The starting design was a 91-residue minibinder that lay against PCu(A)C, a copper chaperone from Actinomycetes, mainly through its second helix. All structures and binding outcomes here were computed, and none was measured.

Target sequence: MSPFRRRALYGAGLAAALTAGTVLVGCGSDGPAAVARLSVVDSYIPAPASPGGMAAGYLTVRNTGAGSDELIAVRSPGASSVTMHRSTERTMEEVPSLPVPANGELQLARGGNHLMIMGWTKAPVVGDRLELELTFAKGETIAVQVPVESLTYRPGSK

Starting binder: SLKIKIYEINIKILKKQEKKLRKIFKKIEKKALKAIKELKEGGEIEAYKKLKEAYEDTELVYMEILTSIMGEILHNEKMKRRQKIIEALNQ

Predicted structure:
């Protein structure tokens, strides 16, 4: 364990004493505000079987922060509409948002929550990329370049 | 006639989908044939991996086609509901 990690972990007690006025060292944690720390990984779009047809989109939003957030919109300059969906045992339904838990992740995967992409400006082929802009309730926006993959692509196989 | 023209458009669309799916299933078939070859050469573990991969590939294709069809259905139902609301507001 490096000195920086040990000091950073328990050094919060020292900072707490300074911020809480004359509160003693190790009293009143100075932990960061409960904010989300978001990133997007493992994104892909299986190429639709019909040229220019509706396609699903998959990705994972990681949150390493102590605060939760919520994915509330997805858009793309390469498509007229991107909608969020939840799969249940028997149906799928469009939802207005998808939660991103603190110290966790939102996973969009086959058979689960996913995006539906329609109205392509250019019919996608394997090897293309689509820009997706993800907007979160607490104000962050993340843009990703999402590869179009084969229908048999498995995430993490690259 | 209009009916013949619609059939010609639908046939062209189906031929494009069929060609793409045929290429995908041909790749899956090749994986299954490699599993048989591995088994004949005493590679039982590798044969099981290839056969499992071929099965999973078939399942992935099915799931993505189903997802696309369900998305089309949901979109069409959404548009029908919007049209009924518009018609009700115009009465």
């Amino acid at each position: 364990m490096s000195p920086f990690r040990r000091r950073a972990l328990y050094g919060a007690g020292l900072a707490a004493a300074l911020t809480a006025g004359t509160v003693l060292v190790g009293c009143g944690s100075d932990g960061p505000a409960a904010v989300a720390r978001l990133s997007v990984v493992d994104s892909y779009i299986p190429a639709p079987a019909s040229p220019g047809g509706m396609a699903a989109g998959y990705l994972t939003v990681r949150n390493t922060g102590a605060g939760s957030d919520e994915l509330i919109a997805v858009r793309s300059p390469g498509a007229s509409s991107v909608t969020m969906h939840r799969s249940t045992e028997r149906t799928m339904e469009e939802v207005p948002s998808l939660p991103v838990p603190a110290n966790g992740e939102l996973q969009l995967a086959r058979g689960g929550n996913h995006l539906m992409i329609m109205g392509w400006t250019k019919a996608p082929v394997v090897g293309d990329r689509l820009e997706l802009e993800l907007t979160f309730a607490k104000g962050e926006t993340i843009a990703v370049q999402v590869p179009v993959e084969s229908l048999t692509y498995r995430p993490g196989s690259k | 006639s209009l009916k013949i023209k619609i059939y010609e458009i639908n046939i062209k669309i189906l031929k494009k989908q069929e060609k793409k799916l045929r290429k995908i299933f041909k790749k899956i078939e090749k994986k299954a044939l490699k599993a048989i070859k591995e088994l004949k050469e005493g590679g039982e573990i590798e044969a099981y991996k290839k056969l499992k991969e071929a099965y999973e590939d078939t399942e992935l294709v099915y799931m993505e086609i189903l997802t696309s069809i369900m998305g089309e259905i949901l979109h069409n139902e959404k548009m029908k509901r919007r049209q009924k609301i518009i018609e009700a507001l115009n009465q």

Along that helix, binder E56 and D57 formed salt bridges with target R154. In the middle, binder E64 nestled among target P46, Y58, R110 and L151, hydrogen bonding to the tyrosine and pairing with the arginine. Farther on, binder T67, M70, E72, L74 and H75 covered a patch formed by target M54, M92, M116 and M118, and binder K78 paired with target E94. The first helix added contacts to target P48, S50 and L151. This design was the initial reference, meaning the best so far, from which each mutant was made and against which it was judged.

The mutant carrying E56W and K78G behaved as a compromised binder in the prediction. Binder E56 had paired with target R154 and binder K78 with target E94, and without them no reliable placement emerged. Losing charge pairs at both ends of the interface was a plausible cause, though neither edit could be blamed alone.

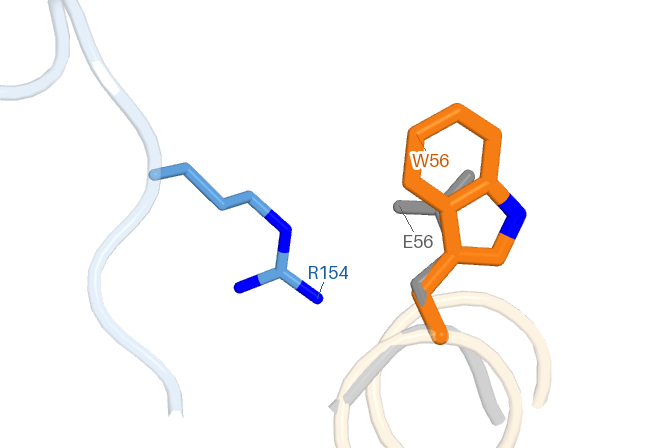
E56W beside target R154, with the old side chain in gray, the new one in orange and the target in blue. Dashes in these pictures mark polar contacts in a single prediction; only those that persist from model to model count as bonds in the text.

The computed outcome of E53Y with L60Y was no real change in binding, so the reference stayed. Binder Y53 kept the backbone hydrogen bond to target R154 and added packing against it, while binder Y60 lay on target R110, T152 and R154 as the leucine had. Binder Q17 left target S50. This region apparently had room for aromatic rings without rewarding them.

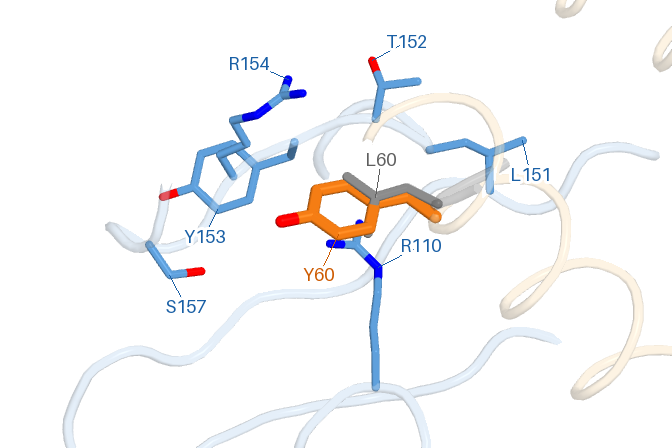
L60Y among target R110, L151, T152, Y153 and R154.

Relative to the reference, M63D with L74V was predicted to favor complex formation, and both edits were carried forward. Binder D63 gave up the methionine's packing on target R110 and formed no steady salt bridge in its place. Binder V74 kept target M92 and also reached target H85, as the binder shifted and its Q17 left target S50. The shorter valine may have seated the helix better, but its share of the gain was not isolated.

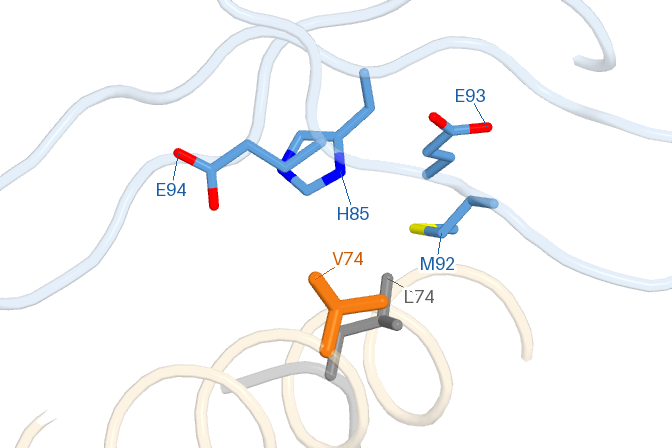
L74V with target H85, M92, E93 and E94.

When R22V was introduced, the modelled verdict for binding was no change, and the edit was dropped. Binder R22, on the first helix, had only grazed target R90, and the valine made no lasting contact. Any repulsion between the arginines was probably too remote to matter.

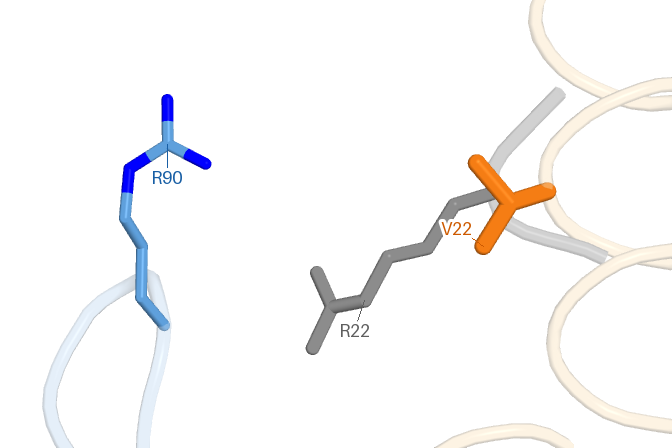
R22V and target R90.

The predicted effect of I65L on binding was positive, and this mutant became the reference. Isoleucine and leucine alike only brushed target A49, so the local contacts did not explain the gain. Elsewhere, binder L60 acquired a backbone hydrogen bond to target R110. Leucine suits a helix better than the beta-branched isoleucine, and may have let this stretch settle more comfortably.

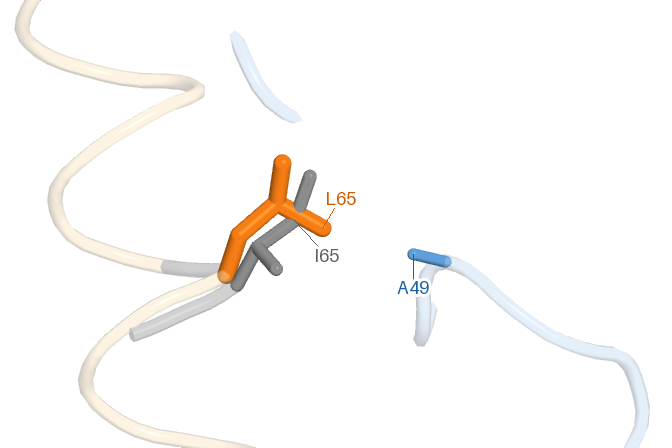
I65L next to target A49.

As I read the prediction, E64W with M70I was a large loss for binding, and it was set aside. Binder E64 had bonded to target Y58 and R110, and binder M70 had rested on target T91 and M92. The mutant could not be placed with confidence. A bulky indole cannot reproduce a carboxylate's charge pairing, which made E64W the likelier culprit, although M70I may have contributed.

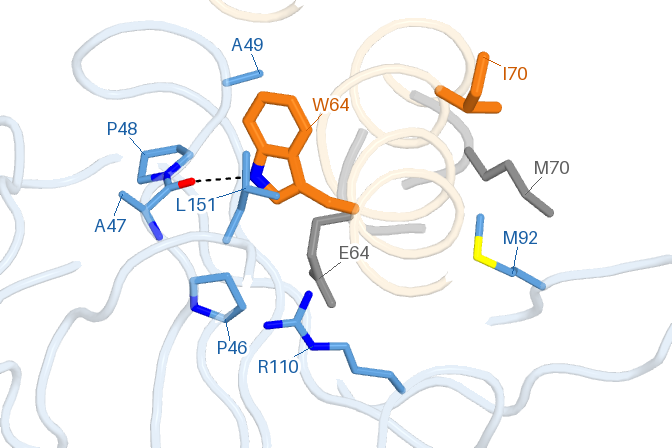
E64W and M70I with target P46, A49, M92, R110 and L151.

The mutant combining L60F and E72Y behaved as a severely compromised binder in the model and was not kept. Binder F60 retained the leucine's packing partners but lost the backbone hydrogen bond to target R110. Binder Y72 stayed on target M54 and bonded to the backbone of target P51. The binder shifted, gaining contacts with target A49, L151 and R154. Those additions did not explain the loss, and may simply have accompanied a poorer seating.

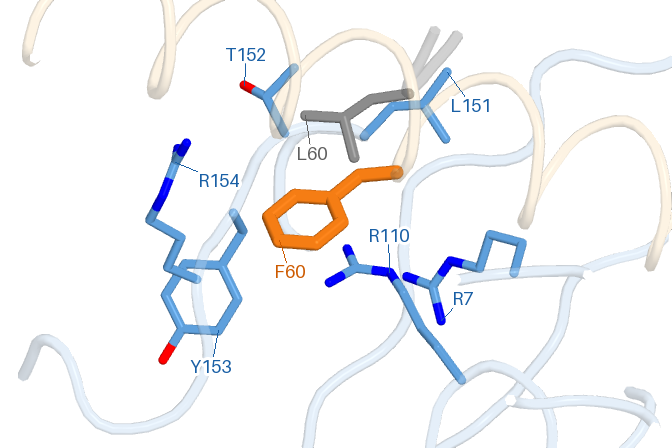
L60F among target R110, L151, T152, Y153 and R154.

The expected outcome of L60I with H75Y was a large loss of binding, leaving the reference unchanged. Binder I60 also kept its packing and lost the backbone bond to target R110. Binder H75 had spanned target M54 and M118, whereas the tyrosine held only the latter. The binder moved, bringing its first helix onto target P48, A49 and S50. Beta branching or the larger ring could have displaced it.

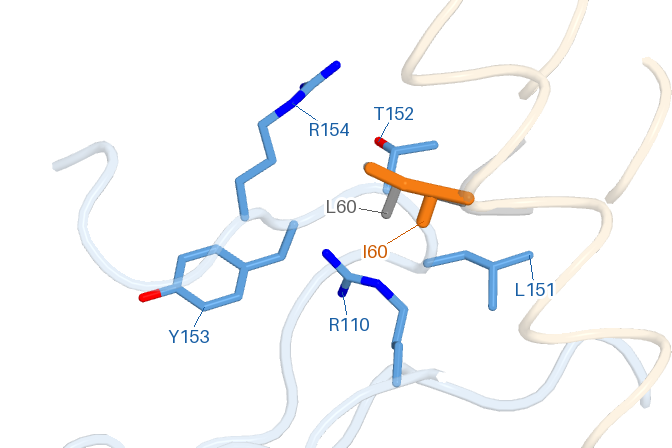
L60I with target R110, L151, T152, Y153 and R154.

Compared with the reference, D57N with D63Q favored complex formation in the calculation, and both edits were retained. Binder N57 stayed on target T152 and exchanged the salt bridge to target R154 for a hydrogen bond. Binder Q63 lightly touched target R110, where the aspartate had lacked a steady partner. Binder T67 gained target H114, while binder L60 lost its backbone bond to target R110, so that bond was evidently dispensable. Replacing aspartates, which are poor helix formers, may have helped.

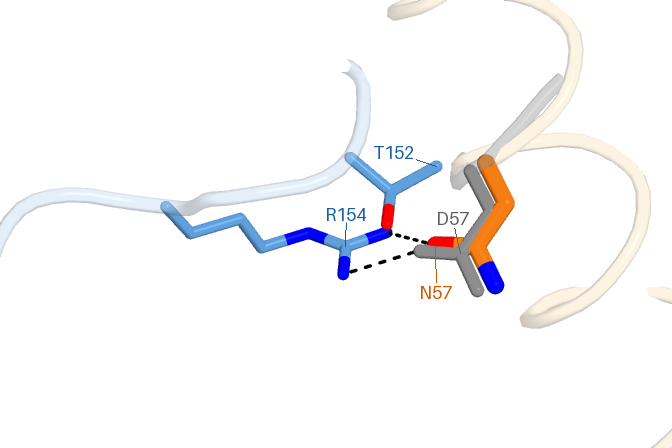
D57N beside target T152 and R154.

With K78Y introduced, the computed verdict for binding was severe impairment, and the lysine stayed. Binder K78 had both packed against target E94 and formed a salt bridge with it, while the tyrosine mutant found no dependable binding position. This lone edit, in line with the earlier mutant containing K78G, suggested that a positive charge here helped anchor the helix.

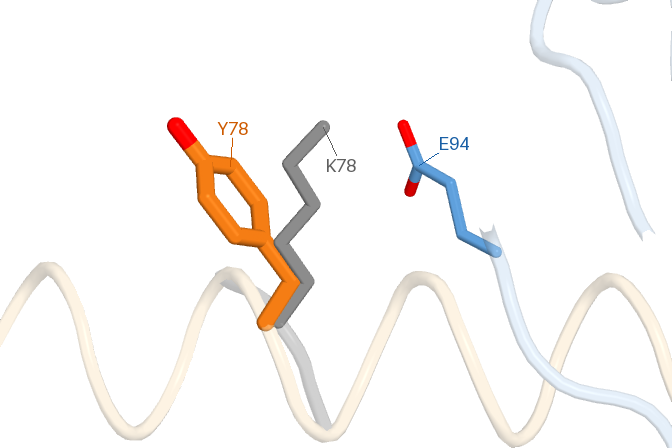
K78Y and target E94.

The modelled effect of E53D on binding was neutral, so it was not adopted. Binder E53 had scarcely reached target R154, whereas the aspartate made a backbone hydrogen bond and a salt bridge to it. Binder E56 paired with the same arginine too. Extra charge pairs there seemed to earn little, perhaps because they competed with water.

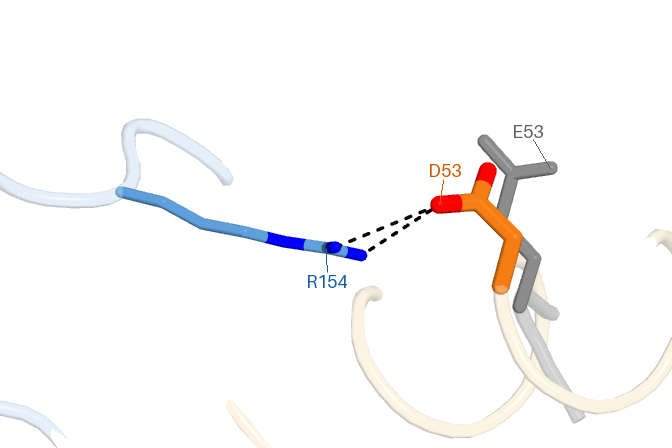
E53D beside target R154.

By my reading of the model, R22P with G71P was a heavy loss for binding, and neither edit survived. Binder R22 had skimmed target E89 and R90, and binder G71 had sat just within reach of target M54, M92 and M116. The mutant yielded no trustworthy complex. Proline lacks the amide hydrogen that helical bonding needs, so either helix could have been distorted, and P71 may also have crowded the target's methionines.

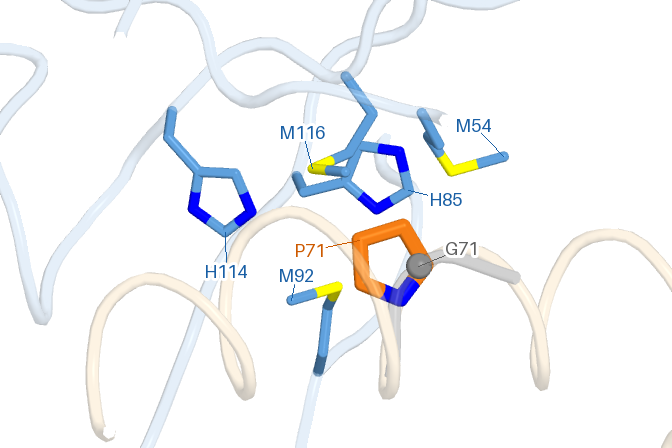
G71P, with the mutant laid onto the reference pose, among target M54, H85, M92, H114 and M116.

The mutant with N57H and Q63M behaved, in the prediction, as a binder equivalent to the reference, which stood. Binder H57 remained on target T152 but lost the hydrogen bond to target R154, which paired with binder E56 instead. Binder M63 restored packing on target R110. These changes may have offset one another, or both positions may simply have been tolerant.

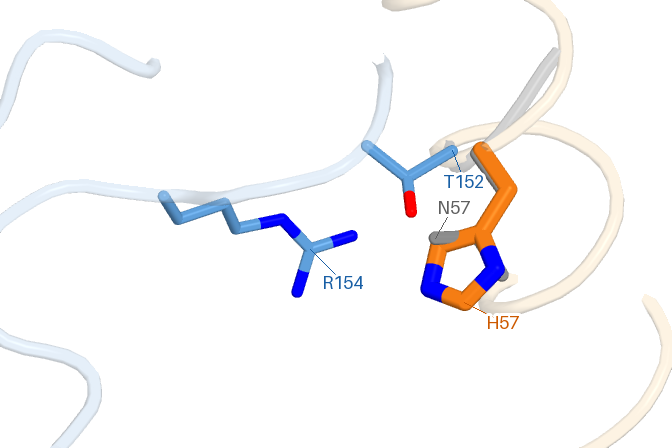
N57H with target T152 and R154, the old binder laid onto the new pose.

The predicted outcome of E56L with H75F was no appreciable change in binding, and the pair was left behind. Binder L56 packed against target R154, which the glutamate had only grazed, and binder E53 gained a salt bridge to that arginine. Binder F75 kept target M118 and let go of target M54. Tyrosine had done the same, so that missing contact alone was unlikely to explain the earlier loss with L60I and H75Y.

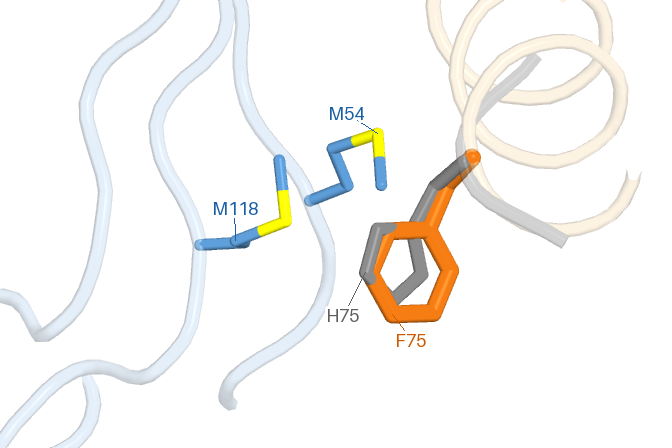
H75F with target M54 and M118.

Against the reference, E64V with H75L was computed to disfavor complex formation strongly, and it was discarded. Binder V64 still touched target P46 and L151 but lost the packing and polar bonds to target Y58 and R110. Binder L75 held target M54 without target M118, and binder T67 came off target M116. A short, nonpolar side chain could not do the glutamate's job, which again pointed to binder E64, though the second edit prevented a firm assignment.

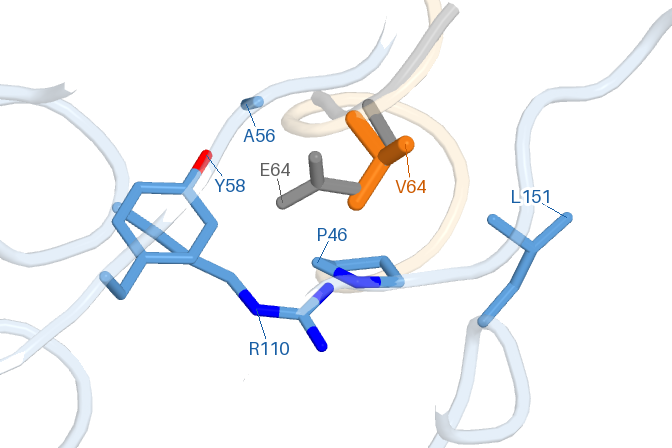
E64V among target P46, A56, Y58, R110 and L151.

Once I36L and V74A were introduced, the predicted verdict for binding was impairment, and the reference held. Binder position 36 had no stable target contact with either residue. Binder V74 had rested on target M92, while alanine barely reached target H85 and M92, and a new salt bridge from binder E56 to target R154 did not compensate. Alanine was probably too small, although I36L could have acted through the binder's fold.

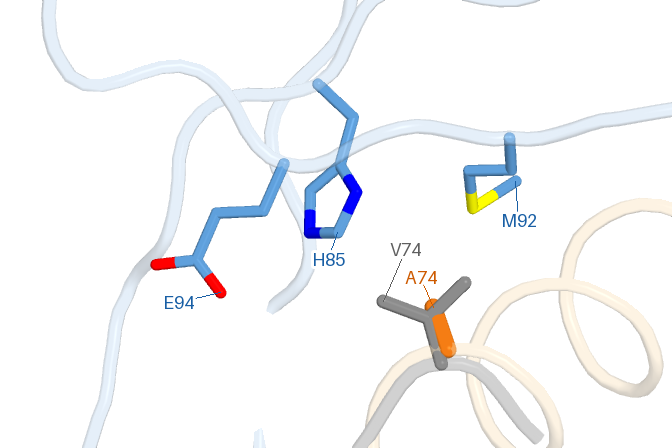
V74A with target H85, M92 and E94.

The computed effect of E56W with L60Y on binding was negative, so neither was taken forward. Binder W56, like the glutamate, hardly met target R154. Binder Y60 added packing on target Y153 and a backbone hydrogen bond to target R110. Binder V74 gained target H85 as binder T67 lost target H114. Since L60Y had been tolerated earlier, the tryptophan or the changed background may have been responsible, but the contacts left this unresolved.

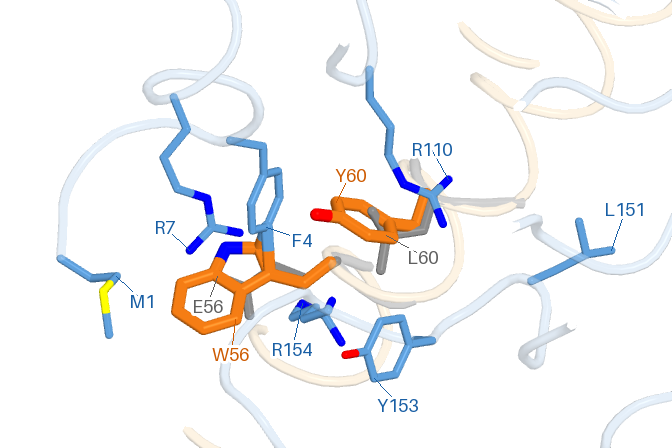
L60Y and E56W with target residues including R7, R110, L151, Y153 and R154.

The way I saw the prediction, R22G with S68V was a non-event for binding, and the reference remained. Binder G22 lost the arginine's faint contacts with target E89 and R90. Binder V68 replaced the serine's hydrogen bond to the backbone of target M54 with packing on that residue, while binder T67 slipped off target M116. Nonpolar contact seemed a roughly even trade for the polar bond.

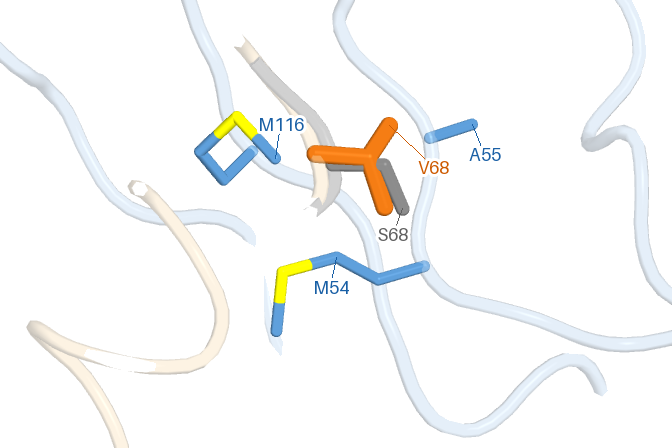
S68V with target M54, A55 and M116.

The best design overall was the reference established by D57N and D63Q. It differed from the start by D57N, M63Q, I65L and L74V, had a confidently modelled interface, and was predicted to bind far better.

Final binder: SLKIKIYEINIKILKKQEKKLRKIFKKIEKKALKAIKELKEGGEIEAYKKLKEAYENTELVYQELLTSIMGEIVHNEKMKRRQKIIEALNQ

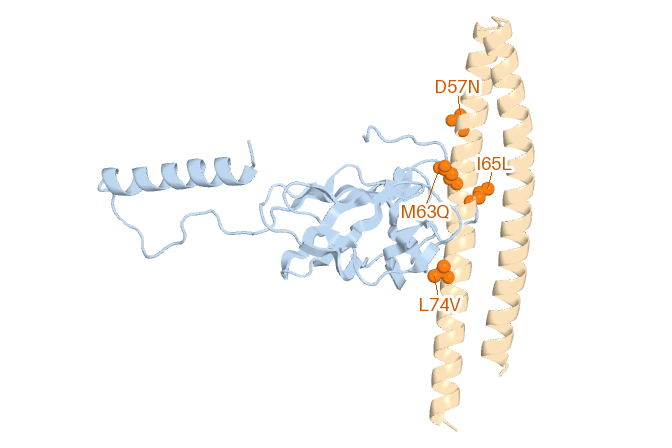
The whole final complex, with the target in pale blue, the binder in pale orange and the side chains that differ from the start as orange spheres.

For this target, the predictions favored an unbroken helix with glutamate at binder position 64, facing target Y58 and R110, and lysine at 78, facing target E94. Only the lysine was tested alone. Binder L60 and V61 supplied packing around target L151 and T152, while binder T67, M70, E72, V74 and H75 covered the methionine-rich patch. The favored binder had leucine at 65 and, on evidence from paired edits, neutral amides at 57 and 63, a compact hydrophobe larger than alanine at 74, and histidine or phenylalanine at 75. Position 68 accepted serine or valine.

Extra salt bridges to target R154 and aromatic rings at binder position 60 brought no predicted gain. The predictions argued against replacing binder E64 or K78, putting proline in either helix or tryptophan at 56, and pairing L60F with E72Y or L60I with H75Y. They favored modest, well-fitting side chains around intact charged anchors.